# An antibody interface on the Tn916 excisionase

A helical glutamate stood out in the site on the excisionase from transposon Tn916: in the starting model, an antibody Fv surrounded it with aromatic rings and hydrogen bonds. Every structure and outcome described here came from prediction, and nothing was measured.

Target sequence: MTYPKKVMSLKELAEYTGLPKKYFIEAYRSQDNNFAWKMNPGASNSKIMFDTEEFDAWRLRKLKAEVSAMRRRGCGVA

Starting antibody: VH: EVQLVESGGGLVQPKGSLKLSCAASGFTFSDYYMNWVRQAPGKGLEWVARIYSESFGGVTYYADSVKDRFTISRDDSQSMLYLQMNNLKTEDTAMYYCVRYSYAYWGQGTSVTVSS VL: DIQMTQSPASLSASVGETVTITCRASGNVNGFLAWFQQKQGKSPQLLVYNVLFLADGVPSRFSGSGSGTQYSLKINSLQPEDFGSYYCQHHSPYYLTFGGGTKLEIK

Numbering runs sequentially along each chain rather than by an antibody scheme. Antibody residues are marked heavy or light, and unmarked residues, such as that glutamate, E15, belong to the target. Each mutant was compared with the working design, the best one up to that point.

## The light chain around L19 and R59

The first mutant replaced F with Y at light position 32, and the modelled interface deteriorated. The phenylalanine, in CDR-L1, had rested against M1, T17, L19 and R59. Tyrosine kept these neighbours and added a hydrogen bond to Y3, but heavy Y103 lost its bond to K22 and light Y49 left L19. Accommodating the hydroxyl may have cost more than it returned.

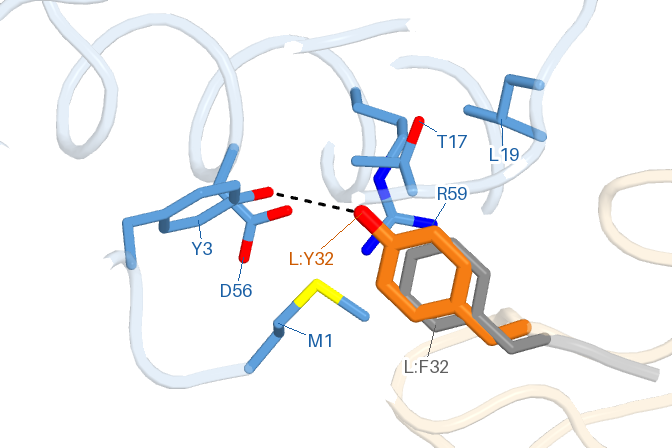
Light F to Y at position 32, with the old side chain gray, the new one orange, and target M1, Y3, T17, L19 and R59 blue. Throughout, dashed lines are the polar contacts of just the one model drawn; the discussion ignores those that don't recur across predictions.

With F to V at light position 32 and Y to W at light position 49, the modelled interface deteriorated sharply. The antibody could no longer be placed reliably. One replacement shrank the group against L19 and R59, while the other enlarged a framework ring lying on L19 and P20, and either could have spoiled the fit.

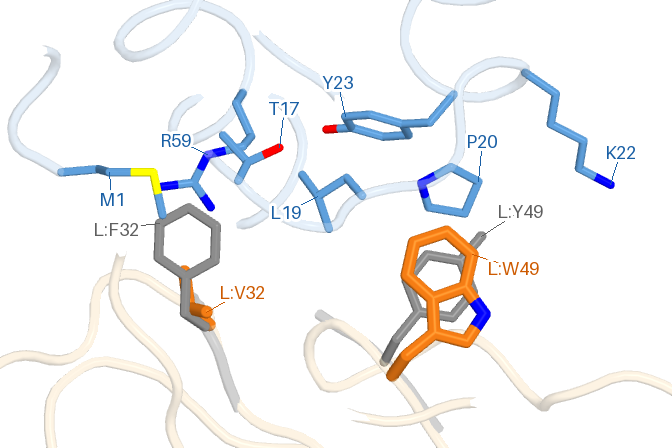
Light F to V at position 32 and Y to W at position 49, with target M1, T17, L19, P20 and R59.

Changing G to P at light position 31 also made the modelled interface deteriorate severely. The glycine had only grazed R59 and L63, yet the mutant had no dependable binding geometry. Proline restricts the backbone and may have distorted the loop between light N30 and light F32, both of which met R59.

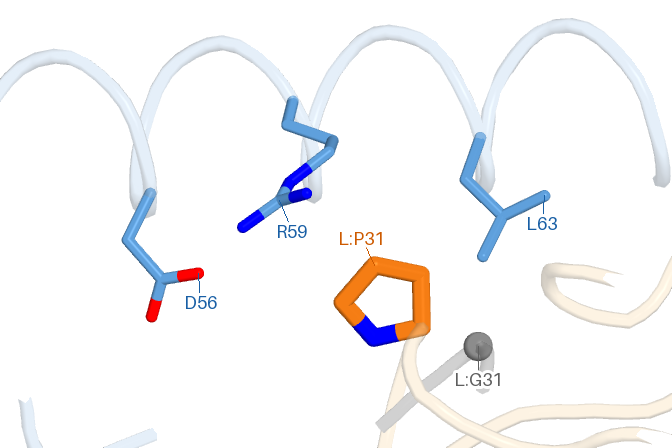
Light G to P at position 31, near target D56, R59 and L63.

## The G18 loop and the L63 helix

The modelled interface deteriorated greatly with S to R at heavy position 102. The small CDR-H3 serine had sat against G18. Arginine probably needed more room than this close approach allowed, although the mutant's position was too uncertain to show a clash.

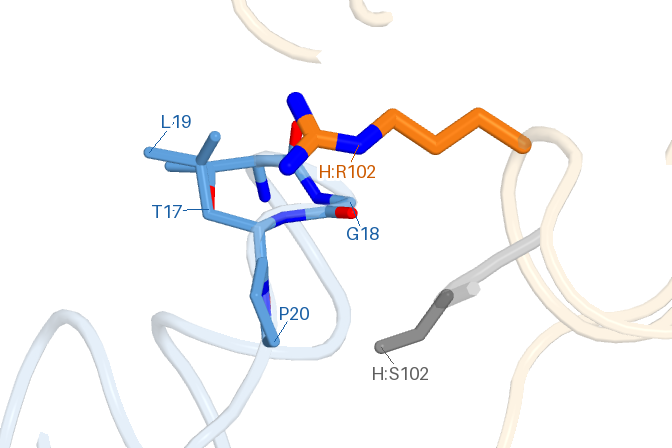
Heavy S to R at position 102, overlaid on the earlier design's pose beside target T17, G18, L19 and P20.

After V to I at light position 51, the modelled interface deteriorated. Valine in CDR-L2 had leaned on L63, whereas isoleucine held no lasting contact. The heavy Y103 bond to K22 and the light Y49 contact with L19 also disappeared. Both side chains are hydrophobic, so shape was the likelier difficulty.

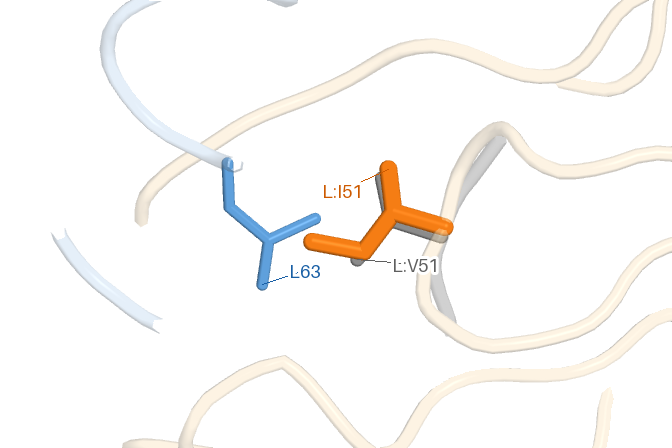
Light V to I at position 51, beside target L63.

Pairing Y to T at heavy position 32 with Y to V at light position 49 left the modelled interface about level. Heavy Y32 had been marginal, while light position 49 gave up L19 and P20 for a faint approach to T17 and G18. The antibody shifted, parting heavy Y33 from E15 but bringing heavy Y52 to P4 and heavy Y101 to E15. Gains apparently offset losses, and the pair was not kept.

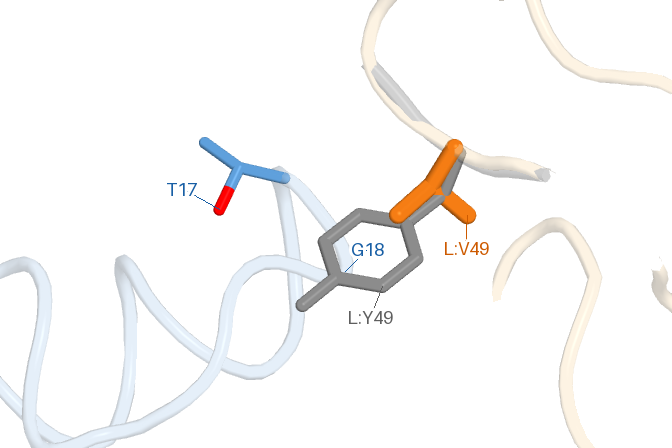
Light Y to V at position 49 near target T17 and G18, with the old antibody overlaid on the new pose.

Y to P at heavy position 101 made little difference to the modelled interface and was set aside. Proline scarcely reached G18, where the tyrosine had rested. Heavy S102 gained P20 and light H91 bonded to the Y16 backbone, while heavy Y103 lost its bond to K22. The large ring thus seemed dispensable.

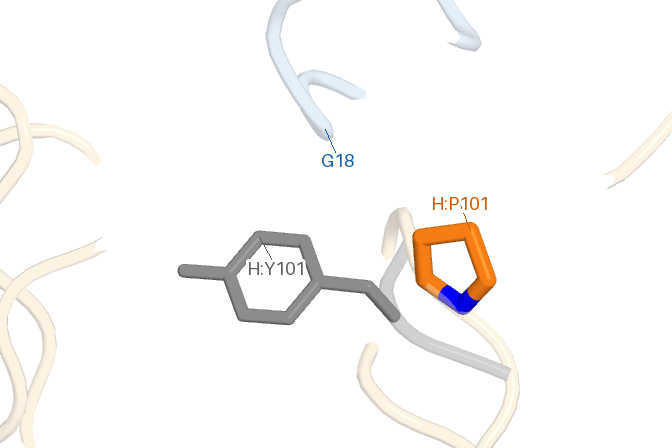
Heavy Y to P at position 101, beside target G18.

## The K11 to Y16 helix and its neighbours

When D to I at heavy position 31 accompanied Y to H at light position 94, the modelled interface deteriorated drastically. No trustworthy arrangement emerged. Isoleucine could not preserve the aspartate's salt bridge to K11, and light Y94 had only brushed Y16, but the pair did not reveal which replacement did the damage.

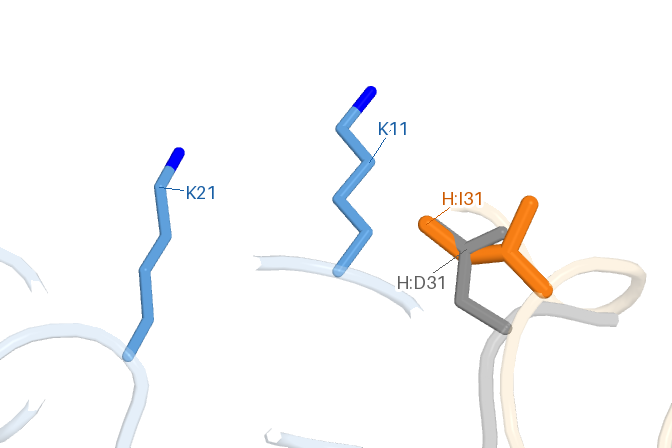
Heavy D to I at position 31, with target K11 and K21.

The next mutant combined F to D at light position 32 with P to F at light position 93, and the modelled interface deteriorated steeply. Its placement was unresolved. Aspartate brought charge to a largely nonpolar patch, while phenylalanine replaced a compact CDR-L3 proline against M1 and Y16. Both were plausible causes.

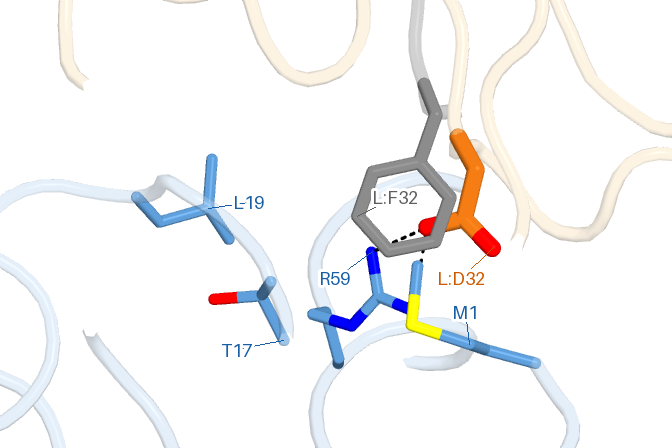
Light F to D at position 32, among target M1, T17, L19 and R59.

With F to G at heavy position 56 and Y to G at light position 49, the modelled interface deteriorated. Heavy F56 in CDR-H2 had covered P4, M8, E12, E15 and Y16, and neither glycine maintained a contact. The antibody moved, and heavy Y33 and heavy S53 lost their backbone hydrogen bonds to E15. A new salt bridge from heavy R100 to E15 evidently did not compensate.

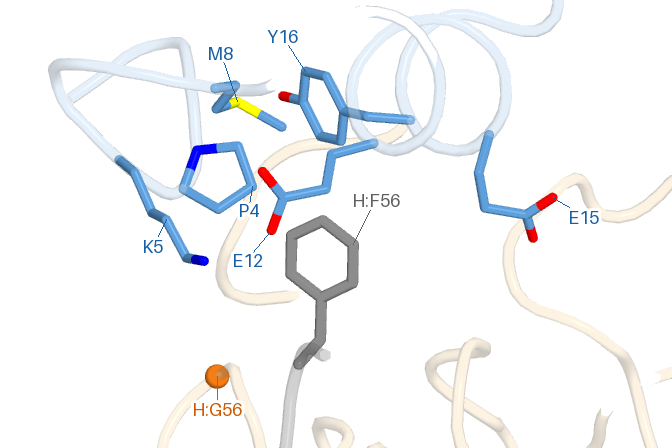
Heavy F to G at position 56, with target P4, M8, E12, E15 and Y16.

## The stretch from Y16 to L19

Y to V at heavy position 101 came together with N to G at light position 50, and the modelled interface improved. This mutant became the working design. The smaller residues made only glancing contact, valine with G18 and glycine with L19 and L63, and the heavy Y103 bond to K22 was lost. The contacts did not explain the gain, and neither replacement could be credited alone.

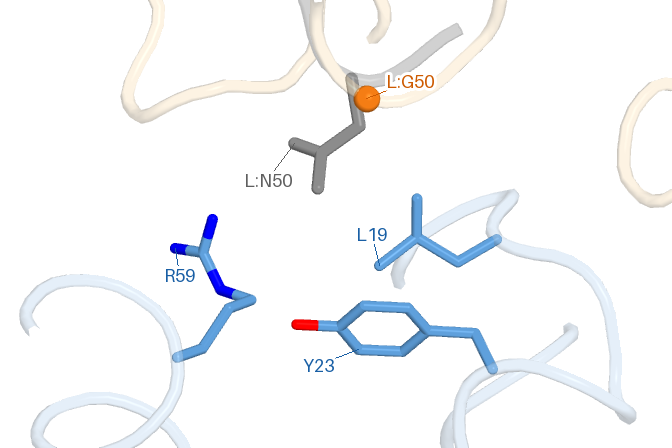
Light N to G at position 50, near target L19, Y23 and R59.

On this background, F to V at light position 32 caused the modelled interface to deteriorate sharply. This time the valine alone was enough to leave the complex without a reliable arrangement. It was presumably too short to span M1, T17, L19 and R59 as the phenyl ring had.

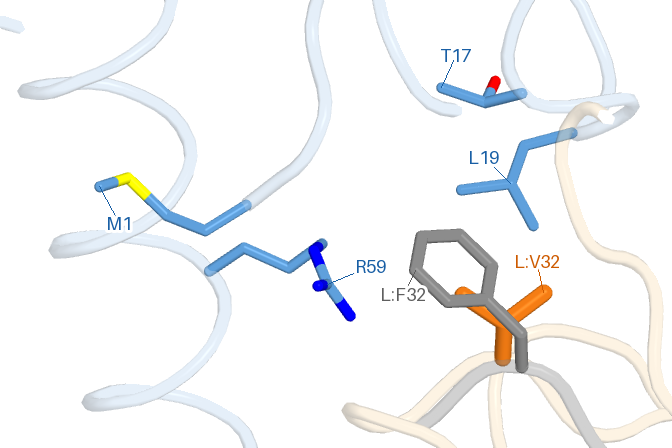
Light F to V at position 32, among target M1, T17, L19 and R59.

The modelled interface deteriorated greatly with Y to L at heavy position 52 plus H to F at light position 91. Leucine lost the tyrosine's hold on E15 and Y16. Phenylalanine lay against Y16, T17 and G18 but could not reproduce the histidine's hydrogen bond to the T17 backbone, and heavy S53 lost its bonds to E15. Added nonpolar contact seemed a poor exchange for these interactions.

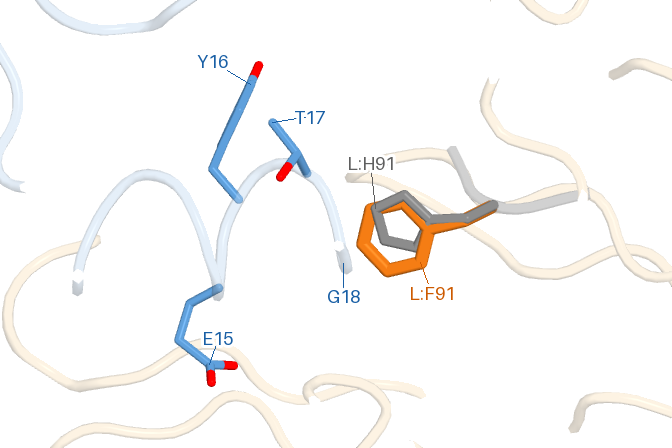
Light H to F at position 91, beside target E15, Y16, T17 and G18.

## The flanks at M70, Y16 and K22

Replacing L with I at light position 52 improved the modelled interface, and the replacement was carried forward. In the working design, leucine had touched L63 and M70. Isoleucine kept both and recovered E66, a contact present at the start. Since the two residues are the same size, branching nearer the backbone probably suited this helix face better.

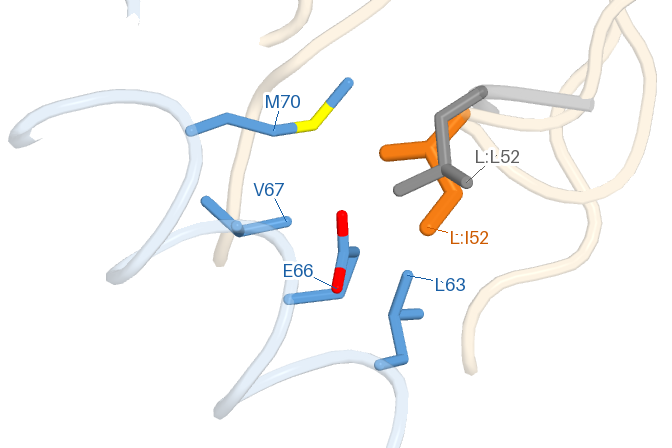
Light L to I at position 52, against target L63, E66, V67 and M70.

The modelled interface held steady after Y to F at heavy position 52. The ring stayed on E15 but lost Y16, which suggested that the hydroxyl contributed little. The working design retained tyrosine.

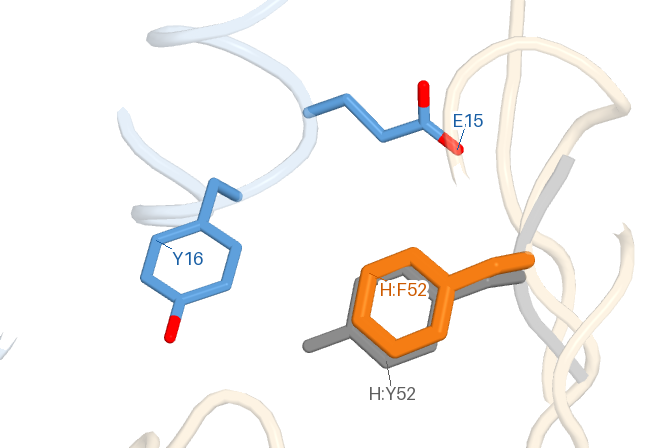
Heavy Y to F at position 52, beside target E15 and Y16.

In the mutant with Y to E at heavy position 103 and P to E at light position 93, the modelled interface deteriorated. Heavy E103 kept P20 but lost K22, forming no salt bridge despite the opposite charges. Light E93 gave up M1 and Y16, and heavy Y52 slipped off E15. Flexible, charged side chains appeared to substitute poorly for one or both rings.

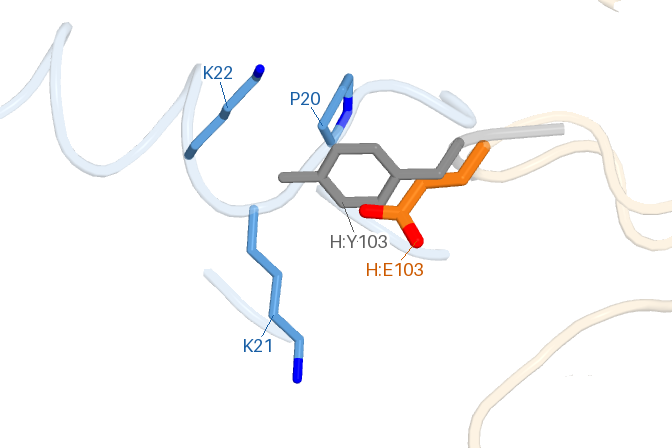
Heavy Y to E at position 103, near target P20, K21 and K22.

## CDR-H1 against K11 and E15

D to Y at heavy position 31 left the modelled interface essentially unchanged, and it was not adopted. Tyrosine still lay against K11, though without the salt bridge. The charge pair therefore seemed optional, at least when a ring could rest along the lysine.

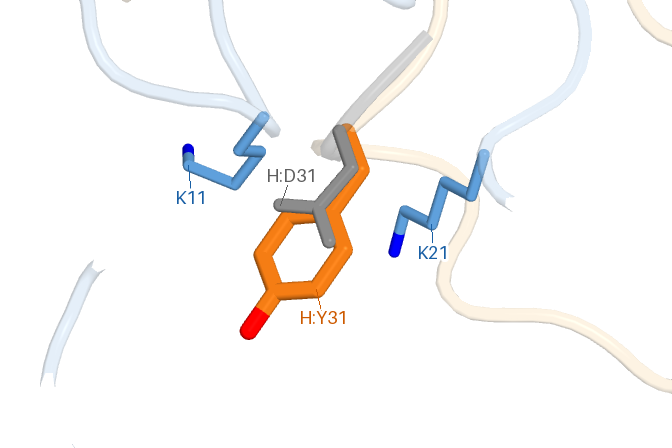
Heavy D to Y at position 31, with target K11 and K21.

With Y to A at heavy position 33, the modelled interface improved, and alanine joined the working design. The hydrogen bond to E15 came from the backbone and so survived, as did contact with that residue. Heavy V101 reached E15, heavy S102 took over P20 from heavy Y103, and light Y94 bonded to Y16. Removing the ring may have let the neighbouring loops settle closer.

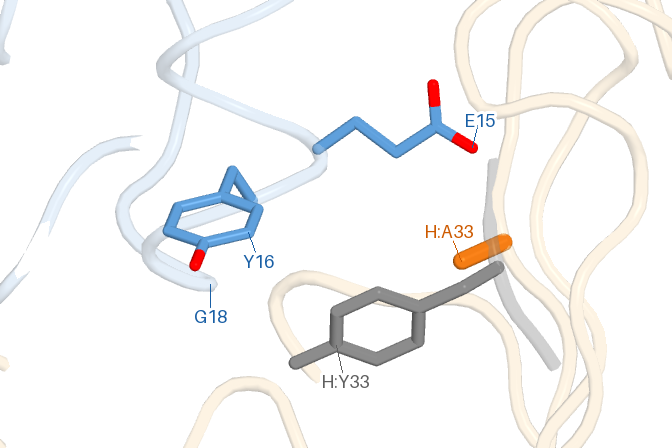
Heavy Y to A at position 33, beside target E15, Y16 and G18.

## The whole interface

The best design carried Y to A at heavy position 33, Y to V at heavy position 101, N to G at light position 50 and L to I at light position 52. Its modelled interface was greatly improved over the start and was predicted with confidence.

Final antibody: VH: EVQLVESGGGLVQPKGSLKLSCAASGFTFSDYAMNWVRQAPGKGLEWVARIYSESFGGVTYYADSVKDRFTISRDDSQSMLYLQMNNLKTEDTAMYYCVRVSYAYWGQGTSVTVSS VL: DIQMTQSPASLSASVGETVTITCRASGNVNGFLAWFQQKQGKSPQLLVYGVIFLADGVPSRFSGSGSGTQYSLKINSLQPEDFGSYYCQHHSPYYLTFGGGTKLEIK

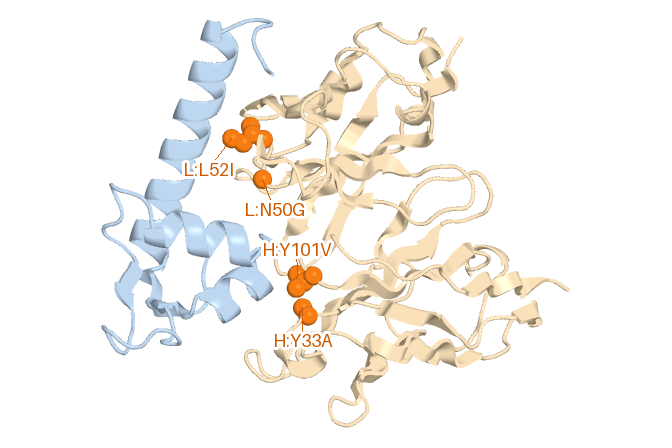
The final complex, with the target pale blue, the antibody pale orange and the side chains that differ from the start as orange spheres.

Around E15 and Y16, the predictions favored backbone hydrogen bonds from heavy A33 and heavy S53, a small side chain at heavy position 33, and aromatic cover from heavy positions 52 and 56. The patch of M1, T17, L19 and R59 was best served by phenylalanine at light position 32, with light H91 bonding to the nearby target backbone and light P93 resting on M1 and Y16. Along L63 to M70, the preferred side chains were branched and hydrophobic: valine at light position 51 and isoleucine at light position 52. Smaller residues at heavy position 101 and light position 50 were favored as a pair.

The predictions disfavored shrinking light F32 or adding a hydroxyl to it, stiffening light G31 with proline, lengthening light V51, and putting arginine at heavy position 102. Paired replacements also argued, less directly, against removing the rings at heavy positions 52, 56 and 103, losing the hydrogen bond of light H91, or replacing light P93.